# Substitutions in a minibinder against the DNA repair protein RadC

The target was the DNA repair protein RadC from Bacteroidota.

Target sequence: MDSFNITKVSEISLSYRSKVAAKDRPKITSSKDAYQLLHATWDKERIELQEQFVILLLSQSNRVLGKVLLSSGTTSGTTIDLKFIIVAAAKANAQGLILSHNHPSGNTNPSRADRDLTDKIRAACQIISVTLLDHVIVTPHDGYSSFADEGWI

Starting minibinder sequence: QRLDPSLLTGEQVAPFMELFRLLAAEARAENGDGEVTEAQLAEIEEVFNIAFAKFMENERRKRARERRRARNAGAEEIPDEDDSPAEIYYAGRR

Predicted complex (target, then binder):
Amino acid sequence: MDSFNITKVSEISLSYRSKVAAKDRPKITSSKDAYQLLHATWDKERIELQEQFVILLLSQSNRVLGKVLLSSGTTSGTTIDLKFIIVAAAKANAQGLILSHNHPSGNTNPSRADRDLTDKIRAACQIISVTLLDHVIVTPHDGYSSFADEGWI
Amino acid sequence: QRLDPSLLTGEQVAPFMELFRLLAAEARAENGDGEVTEAQLAEIEEVFNIAFAKFMENERRKRARERRRARNAGAEEIPDEDDSPAEIYYAGRR
């Protein structure tokens, strides 16, 4: 297993902010906005094959500072590196975060592991004053669910 | 800025202890629930320092806003892109 690389995370955050002027960054103010961006930019080759976890880092004005792939793996036992999330959010100076992952099966219901992971990430974000705004489950076609919409967070 | 416990108020200690517990649990899981290695502890310390620096910067900004409001007797802050009032996320709350 590769060790955590703080320098690589920092470079990713800076690259996102330098590539797009603030006024041109997507604005995300609802689960529908988040879903549309996530689905449109999701890895088309993997959305039907394996789970991937992706976060959106948001400014205080809810504009996207960056999109970061956290993991690509099986539908069970996926390990998310909290250290990576904390560093990415801190280096981007994010004020909000949207967690997402796909269900290749098309099922929009969260697993127990999805809920437990969401709680853990929410706790970590709160410590660094970042709001976990939502967790969006995307599917290969047109289905999605939002933890915020359903009241699961 | 490195973590110095004397810089934390009483209400700030518990959240940072919880962060340590979360990161240590993650490190143990990587070892098949074995003990945290010295290398892992060094990584946790570095992450802790980064998180602490962000926390301190947010506190400085919060205090600066409070001082401006106190001087301006309720006048609204002058917004810019990074300092605009927080935008609401409309998640279809029930």
């Amino acid at each position: 297993m590769d060790s955590f690389n703080i320098t690589k995370v920092s470079e990713i955050s800076l690259s996102y902010r330098s590539k797009v002027a603030a006024k041109d960054r997507p604005k995300i103010t609802s689960s529908k906005d988040a879903y549309q961006l996530l689905h449109a930019t999701w890895d088309k080759e993997r959305i039907e094959l394996q789970e991937q976890f992706v976060i959106l880092l948001l400014s205080q004005s809810n504009r996207v500072l960056g999109k970061v792939l956290l993991s690509s793996g099986t539908t069970s036992g996926t390990t998310i590196d909290l250290k990576f999330i904390i560093v990415a959010a801190a280096k981007a100076n994010a004020q909000g975060l949207i967690l997402s992952h796909n269900h290749p099966s098309g099922n929009t219901n969260p697993s127990r592991a999805d809920r437990d992971l969401t709680d853990k990430i929410r706790a970590a974000c709160q410590i660094i004053s970042v709001t976990l705004l939502d967790h969006v489950i995307v599917t290969p076609h047109d289905g999605y669910s939002s933890f915020a919409d359903e009241g699961w967070i | 800025q490195r973590l110095d416990p004397s810089l934390l108020t009483g209400e700030q200690v518990a959240p940072f202890m919880e962060l340590f517990r979360l990161l240590a649990a993650e490190a143990r899981a990587e070892n098949g629930d074995g003990e945290v290695t010295e290398a892992q502890l060094a990584e946790i310390e570095e992450v802790f320092n980064i998180a602490f620096a962000k926390f301190m910067e947010n506190e400085r900004r919060k205090r600066a806003r409070e001082r401006r409001r106190a001087r301006n007797a309720g006048a609204e802050e002058i917004p810019d892109e990074d300092d605009s009032p927080a935008e609401i996320y409309y998640a279809g709350r029930r």

Every structure and binding outcome described here was predicted by computation, and none was measured.

## Trial 1: p.Glu43Leu

The substitution p.Glu43Leu, in the binder's second helix, reduced predicted binding relative to the starting design. Glu43 had rested against target Lys83, whereas the leucine variant could not be placed on the target with confidence. An acidic side chain may suit the neighbouring lysine better than a hydrophobic one, although there was no reliable structure to support that reading. The starting design remained the baseline.

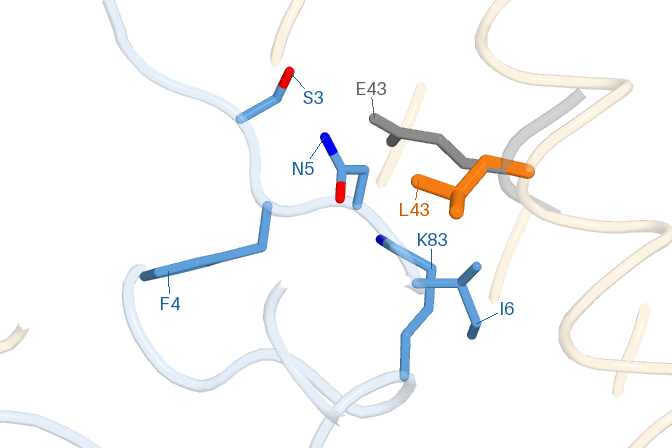
The site of p.Glu43Leu, with the old side chain in gray, the new one in orange, and target Ser3, Phe4, Asn5, Ile6 and Lys83 in blue. In every panel, a dashed line is a polar contact in that particular model; some don't hold up in repeat predictions, and the text doesn't count them.

## Trial 2: p.Gly92Lys

With p.Gly92Lys, in the binder's C-terminal loop, predicted binding was essentially unchanged. Glycine had grazed target Asp149, and lysine found no lasting partner despite its complementary charge. Nearby, binder Tyr90 gained packing against target Ser30, Ser31 and Leu133, while binder Glu87 lost its contacts with target Gln60, Ser61 and Asn62. These changes may have offset each other, and the baseline was kept.

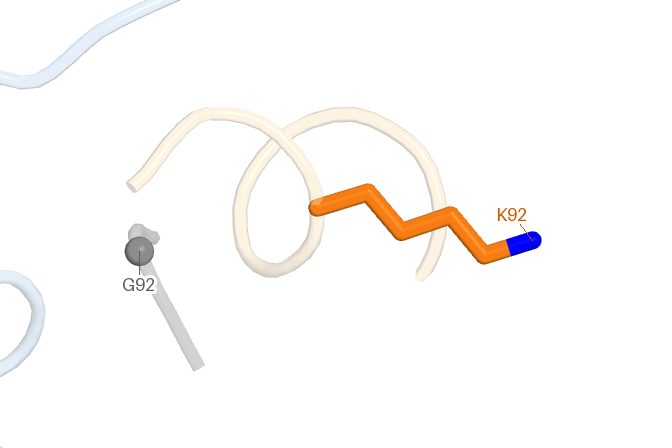
The site of p.Gly92Lys, with the old binder overlaid on the new pose and no target residue near enough to draw.

## Trial 3: p.Glu46Ile

In the second helix, p.Glu46Ile was predicted to be harmless but brought no advantage. Glutamate had packed against target Ile6, while isoleucine only brushed target Phe4 and Ile6. A hydrophobic side chain generally pays off when it buries surface, and this one probably buried too little. It was not carried forward.

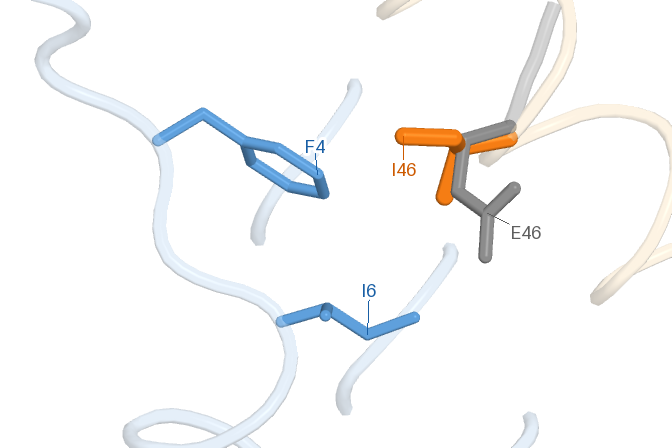
A close-up of p.Glu46Ile with target Phe4 and Ile6.

## Trial 4: p.Tyr90His

The third-helix substitution p.Tyr90His ranked about level with the baseline and was set aside. Histidine gave up the tyrosine's packing against target Thr29 but kept the hydrogen bond between the two backbones, a kind of bond that needs no particular side chain. Binder Glu87 also gained contact with target Lys27. The tyrosine ring therefore appeared dispensable.

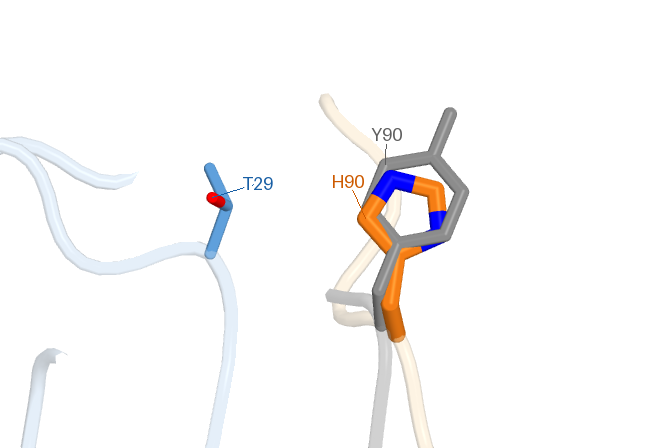
The substitution p.Tyr90His beside target Thr29.

## Trial 5: p.Leu22Met

Predicted binding improved with p.Leu22Met, in the first helix. Leucine had only skimmed target Leu82, Lys120, Ala123 and Ala124, whereas methionine settled against Leu82, Lys120 and Ala124. Methionine is longer, unbranched and flexible, which probably let it reach a helical surface that leucine could not cover. Even a lysine can be part of such a surface, since most of its side chain is hydrocarbon. This variant became the baseline.

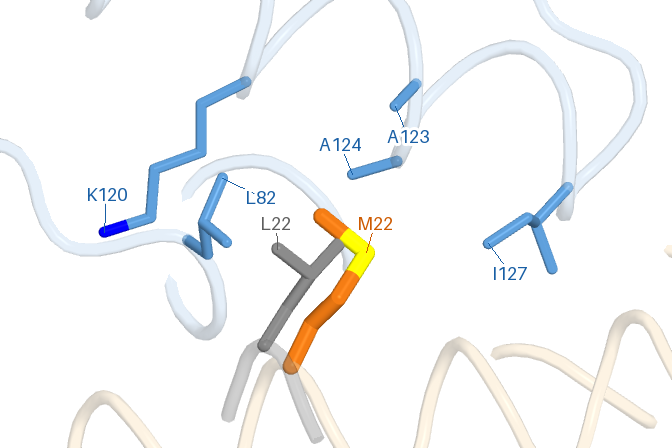
The site of p.Leu22Met among target Leu82, Lys120, Ala123, Ala124 and Ile127.

## Trial 6: p.Val47Ile

The variant carrying p.Val47Ile, in the second helix, came out behind in the prediction. Valine had nestled against target Phe4, Lys83, Ile86 and Val87, and isoleucine retained only Lys83 and Ile86. Farther away, binder Tyr90 lost its packing against target Thr29. That one extra carbon cost contacts suggested a closely fitted site, where even a conservative substitution could disturb the seating of the helix. Val47 was retained.

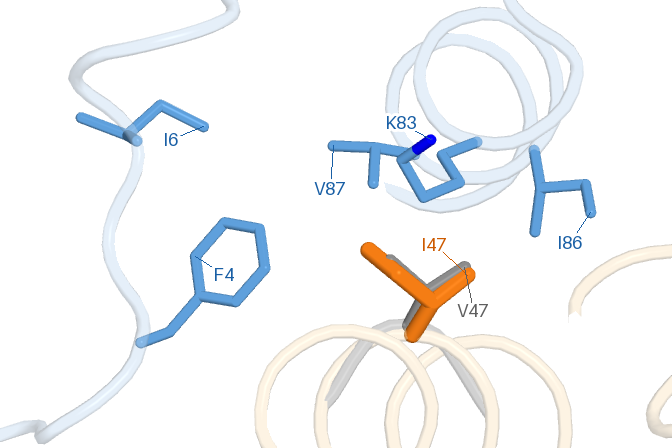
A view of p.Val47Ile with target Phe4, Ile6, Lys83, Ile86 and Val87.

## Trial 7: p.Pro5Leu

Near the binder's N-terminus, p.Pro5Leu left predicted binding about where it was. Neither proline nor leucine made a persistent target contact from this loop, so the added hydrophobic surface presumably had nothing to engage. The baseline stayed the same.

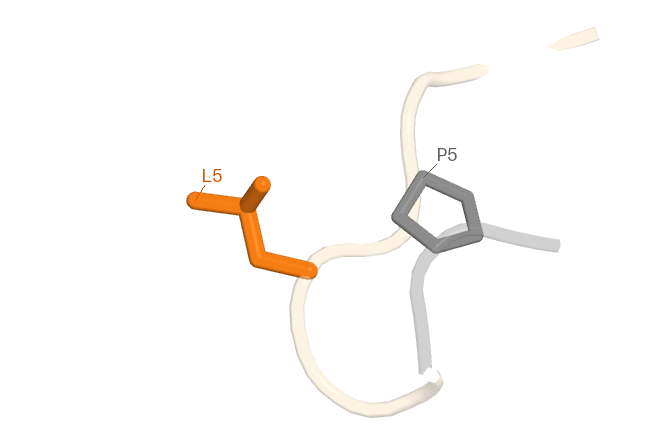
The site of p.Pro5Leu, with no target residue close enough to show.

## Trial 8: p.Asn58Trp

The second-helix substitution p.Asn58Trp ranked neither better nor worse. Asparagine's hydrogen bond to target Gln95 gave way to tryptophan packing against target Ser129, and the salt bridge between binder Glu30 and target Lys83 disappeared. The large ring may have repaid the lost polar interactions without adding anything further. It was not adopted.

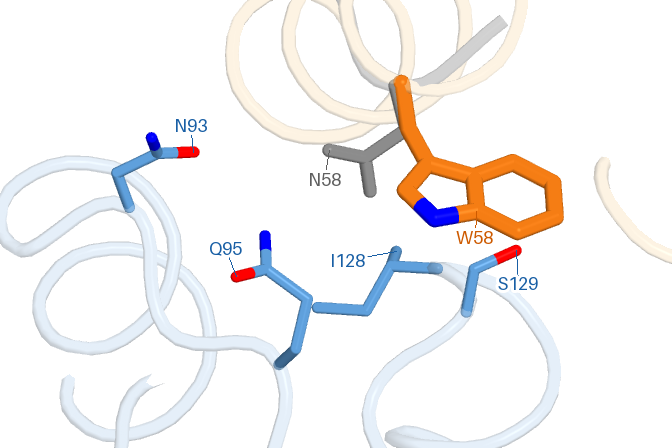
The substitution p.Asn58Trp with target Asn93, Gln95, Ile128 and Ser129.

## Trial 9: p.Lys54Leu

With p.Lys54Leu, also in the second helix, the design ranked far better. Lysine had lain against target Ala90 and hydrogen-bonded to the backbone of target Ala94. Leucine packed against both Ala89 and Ala90 of the target, and binder Asn58 took over the bonding to the Ala94 backbone. Binder Phe55 also gained contact with target Ile128 and Ser129, although binder Val47 lost contact with target Val87.

The adjacent alanines offered a small nonpolar patch, which leucine could plausibly cover without the cost of partly burying a charge. The new contacts of its neighbours suggested that this stretch of helix also sat more snugly. The variant became the baseline, carrying Met22 and Leu54.

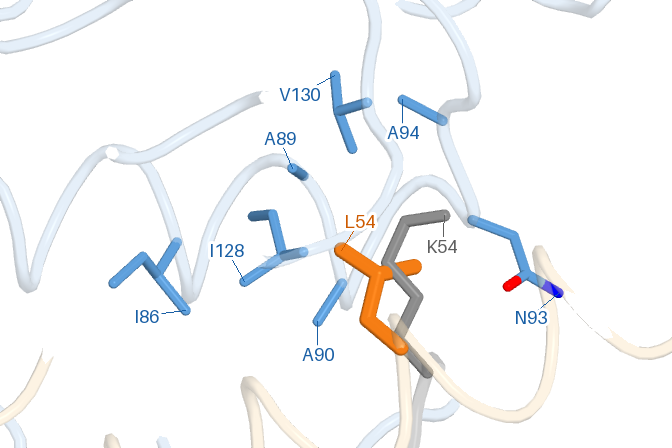
The site of p.Lys54Leu among target Ile86, Ala89, Ala90, Asn93, Ala94, Ile128 and Val130.

## Trial 10: p.Glu46Asp

Shortening a second-helix side chain through p.Glu46Asp left predicted binding effectively unchanged. Aspartate lost the glutamate's packing against target Ile6 and formed no stable replacement, while binder Glu18 lost contact with target Ile127. Together with the isoleucine variant, this implied that binder position 46 contributed little. The baseline kept its glutamate.

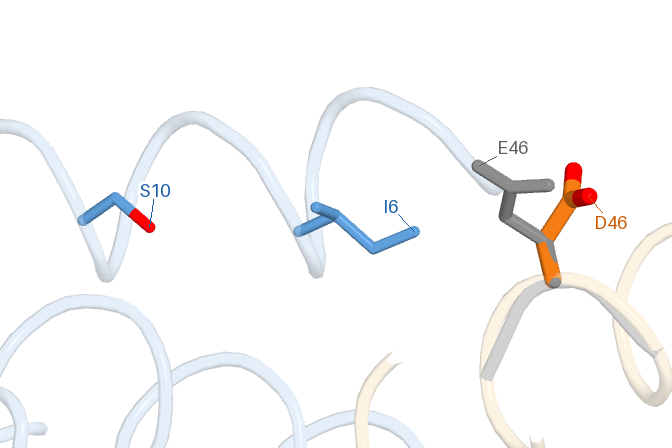
A close-up of p.Glu46Asp with target Ile6 and Ser10.

## Trial 11: p.Glu81Lys

The charge reversal p.Glu81Lys, in the loop before the third helix, came out roughly even with the baseline and was not kept. Glutamate had only glanced off target Gln60, and lysine held no consistent contact.

The pose nevertheless shifted. Binder Asn58 gained packing against target Ser129, while binder Glu87, Tyr90 and Gly92 lost backbone hydrogen bonds to target Asn62, Thr29 and Asp149, respectively. The binder's C-terminal region may have had several similarly favorable arrangements.

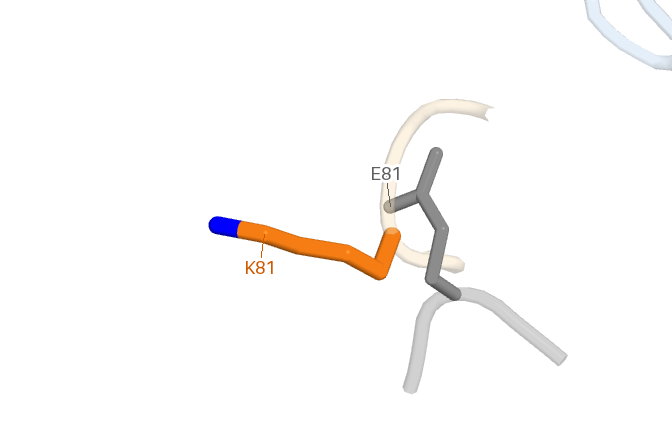
The site of p.Glu81Lys, with no target residue within drawing range.

## Trial 12: p.Val47Trp

Predicted binding was greatly reduced by p.Val47Trp, in the second helix. In this baseline, valine sat against target Ile6, Lys83 and Ile86. The tryptophan variant yielded no trustworthy pose, so its contacts could not be read. Crowding was a likely cause, since the slightly larger isoleucine had been unfavorable and the much larger tryptophan was strongly so. Valine again stayed.

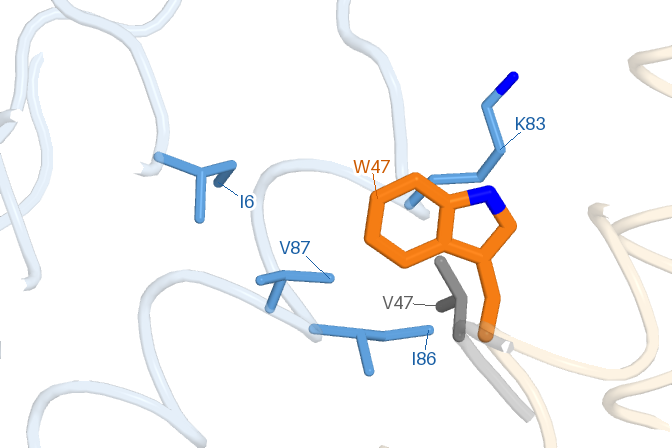
The substitution p.Val47Trp with target Ile6, Lys83, Ile86 and Val87.

## Trial 13: p.Ala91Arg

In the C-terminal loop, p.Ala91Arg was predicted to be neutral. Arginine preserved the alanine's packing against target Ala148 and added a hydrogen bond to the backbone of target Ile153, while binder Asn58 gained contact with target Ser129. An exposed hydrogen bond competes with water and restrains a flexible side chain, which may explain the lack of benefit. The baseline was retained.

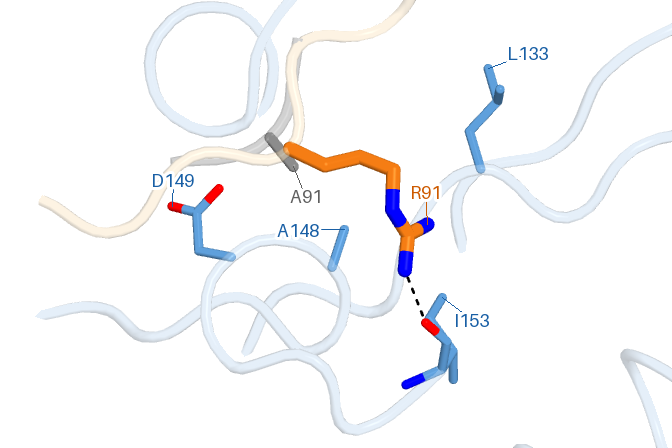
A view of p.Ala91Arg with target Leu133, Ala148, Asp149 and Ile153.

## Trial 14: p.Asp83Leu

The substitution p.Asp83Leu, in the loop before the third helix, came out ahead in the prediction. Aspartate had lacked a steady partner and leucine merely grazed target Gln60, so direct contacts did not explain the gain.

Elsewhere, binder Asp80 formed a salt bridge with target Lys27, binder Pro85 packed against target Gln60, and binder Asn58 met target Ser129. The backbone hydrogen bonds lost in trial 11 were lost here too. Replacing one charge in an acidic stretch may have favored a loop shape that presented the neighbouring residues better. This variant became the baseline.

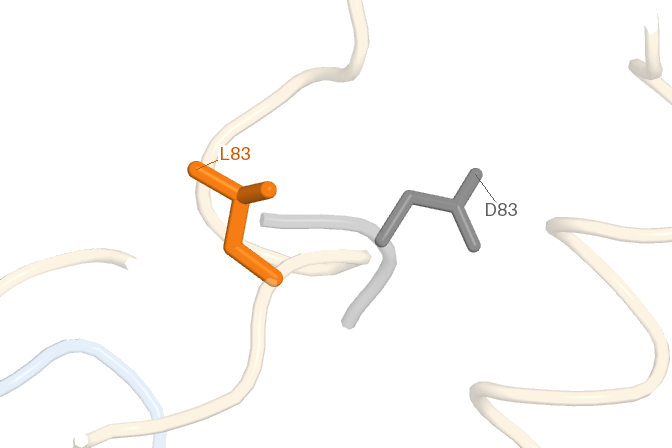
The site of p.Asp83Leu, with the old binder overlaid on the new pose and no target residue near enough to draw.

## Trial 15: p.Phe48Met

No appreciable change in predicted binding followed p.Phe48Met, in the second helix. Although next to binder Val47, neither side chain engaged the target steadily, a reminder that consecutive helical residues point in different directions. Binder Leu19 and Leu23 gained packing against target Ala124 and Leu82, respectively, without evident benefit. The substitution was dropped.

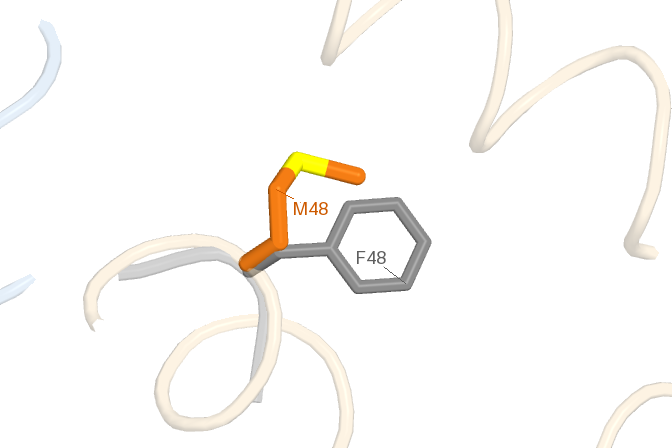
The site of p.Phe48Met, with no target residue close enough to appear.

## Trial 16: p.Leu19Gln

The first-helix variant p.Leu19Gln ranked on a par with the baseline. Glutamine kept the leucine's contact with target Ile127 and also reached target Ala124. Binder Pro15 moved from target Ile127 to Gln126, and binder Ala51 and Leu54 gained target Ile127 and Ile128, respectively. Meanwhile, binder Glu18 lost target Ile127 and binder Met22 lost target Leu82. Packing seemed to have been redistributed with no net gain, and Leu19 was kept.

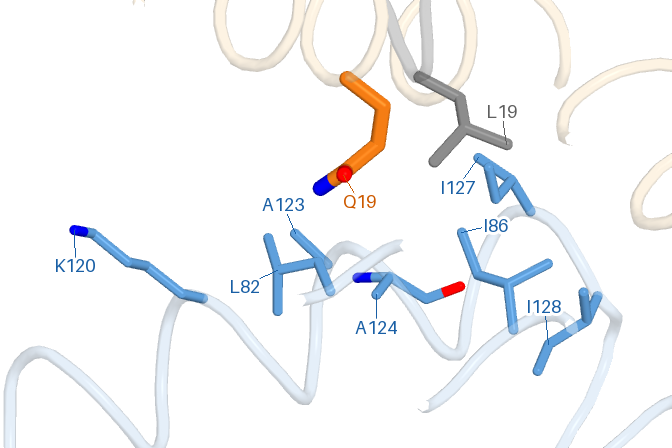
The substitution p.Leu19Gln among target Leu82, Ile86, Lys120, Ala123, Ala124, Ile127 and Ile128.

## Trial 17: p.Pro15Gly

Also in the first helix, p.Pro15Gly was predicted to be neither helpful nor harmful. Proline had rested against target Ile127, which glycine scarcely reached. That contact was apparently a minor one, and the baseline stood.

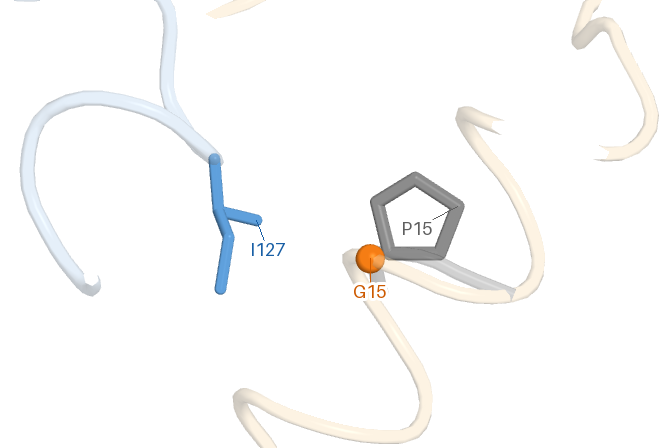
A close-up of p.Pro15Gly with target Ile127.

## The final design

The best design combined p.Leu22Met, p.Lys54Leu and p.Asp83Leu. It ranked far better than the starting design, and its interface was predicted with confidence.

Final minibinder sequence: QRLDPSLLTGEQVAPFMELFRMLAAEARAENGDGEVTEAQLAEIEEVFNIAFALFMENERRKRARERRRARNAGAEEIPDEDLSPAEIYYAGRR

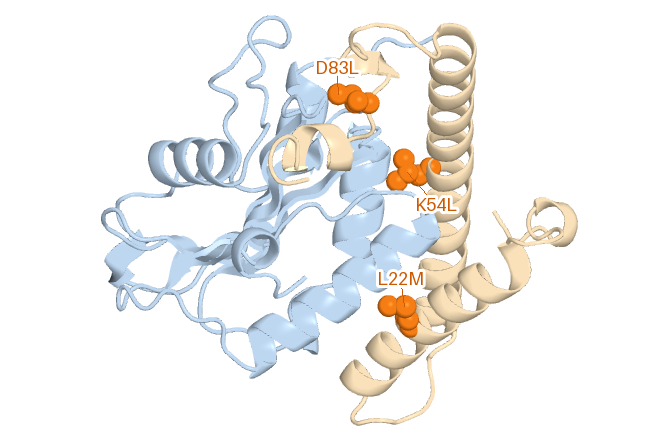
The whole final complex, with the target in pale blue, the binder in pale orange and the side chains that differ from the start as orange spheres.

## What this target wants from a binder

The predictions favored nonpolar side chains sized to fit the target's helical surface. These were methionine at binder position 22 for target Leu82, Lys120 and Ala124, compact valine at 47 for target Lys83 and Ile86, and leucine at 54 for target Ala89, Ala90 and Val130. They also preferred glutamate to leucine at binder position 43, beside target Lys83, and leucine to aspartate at binder loop position 83, probably for an indirect reason.

Other contacts in the final model were never tested by substitution. Binder Phe55 lay against target Ile128 and Ser129, and binder Tyr89 packed into a site including target Ile28, Ile98 and Leu133 while hydrogen-bonding to Asp134. Binder Glu26, Glu30, Asp80 and Arg93 formed salt bridges with target Lys120, Lys83, Lys27 and Asp149, respectively.

The substitutions tried at binder positions 5, 15, 19, 46, 48, 58, 81 and 90 to 92 made little predicted difference. The choices that the predictions disfavored most were lysine at binder position 54 and added bulk at 47, especially tryptophan.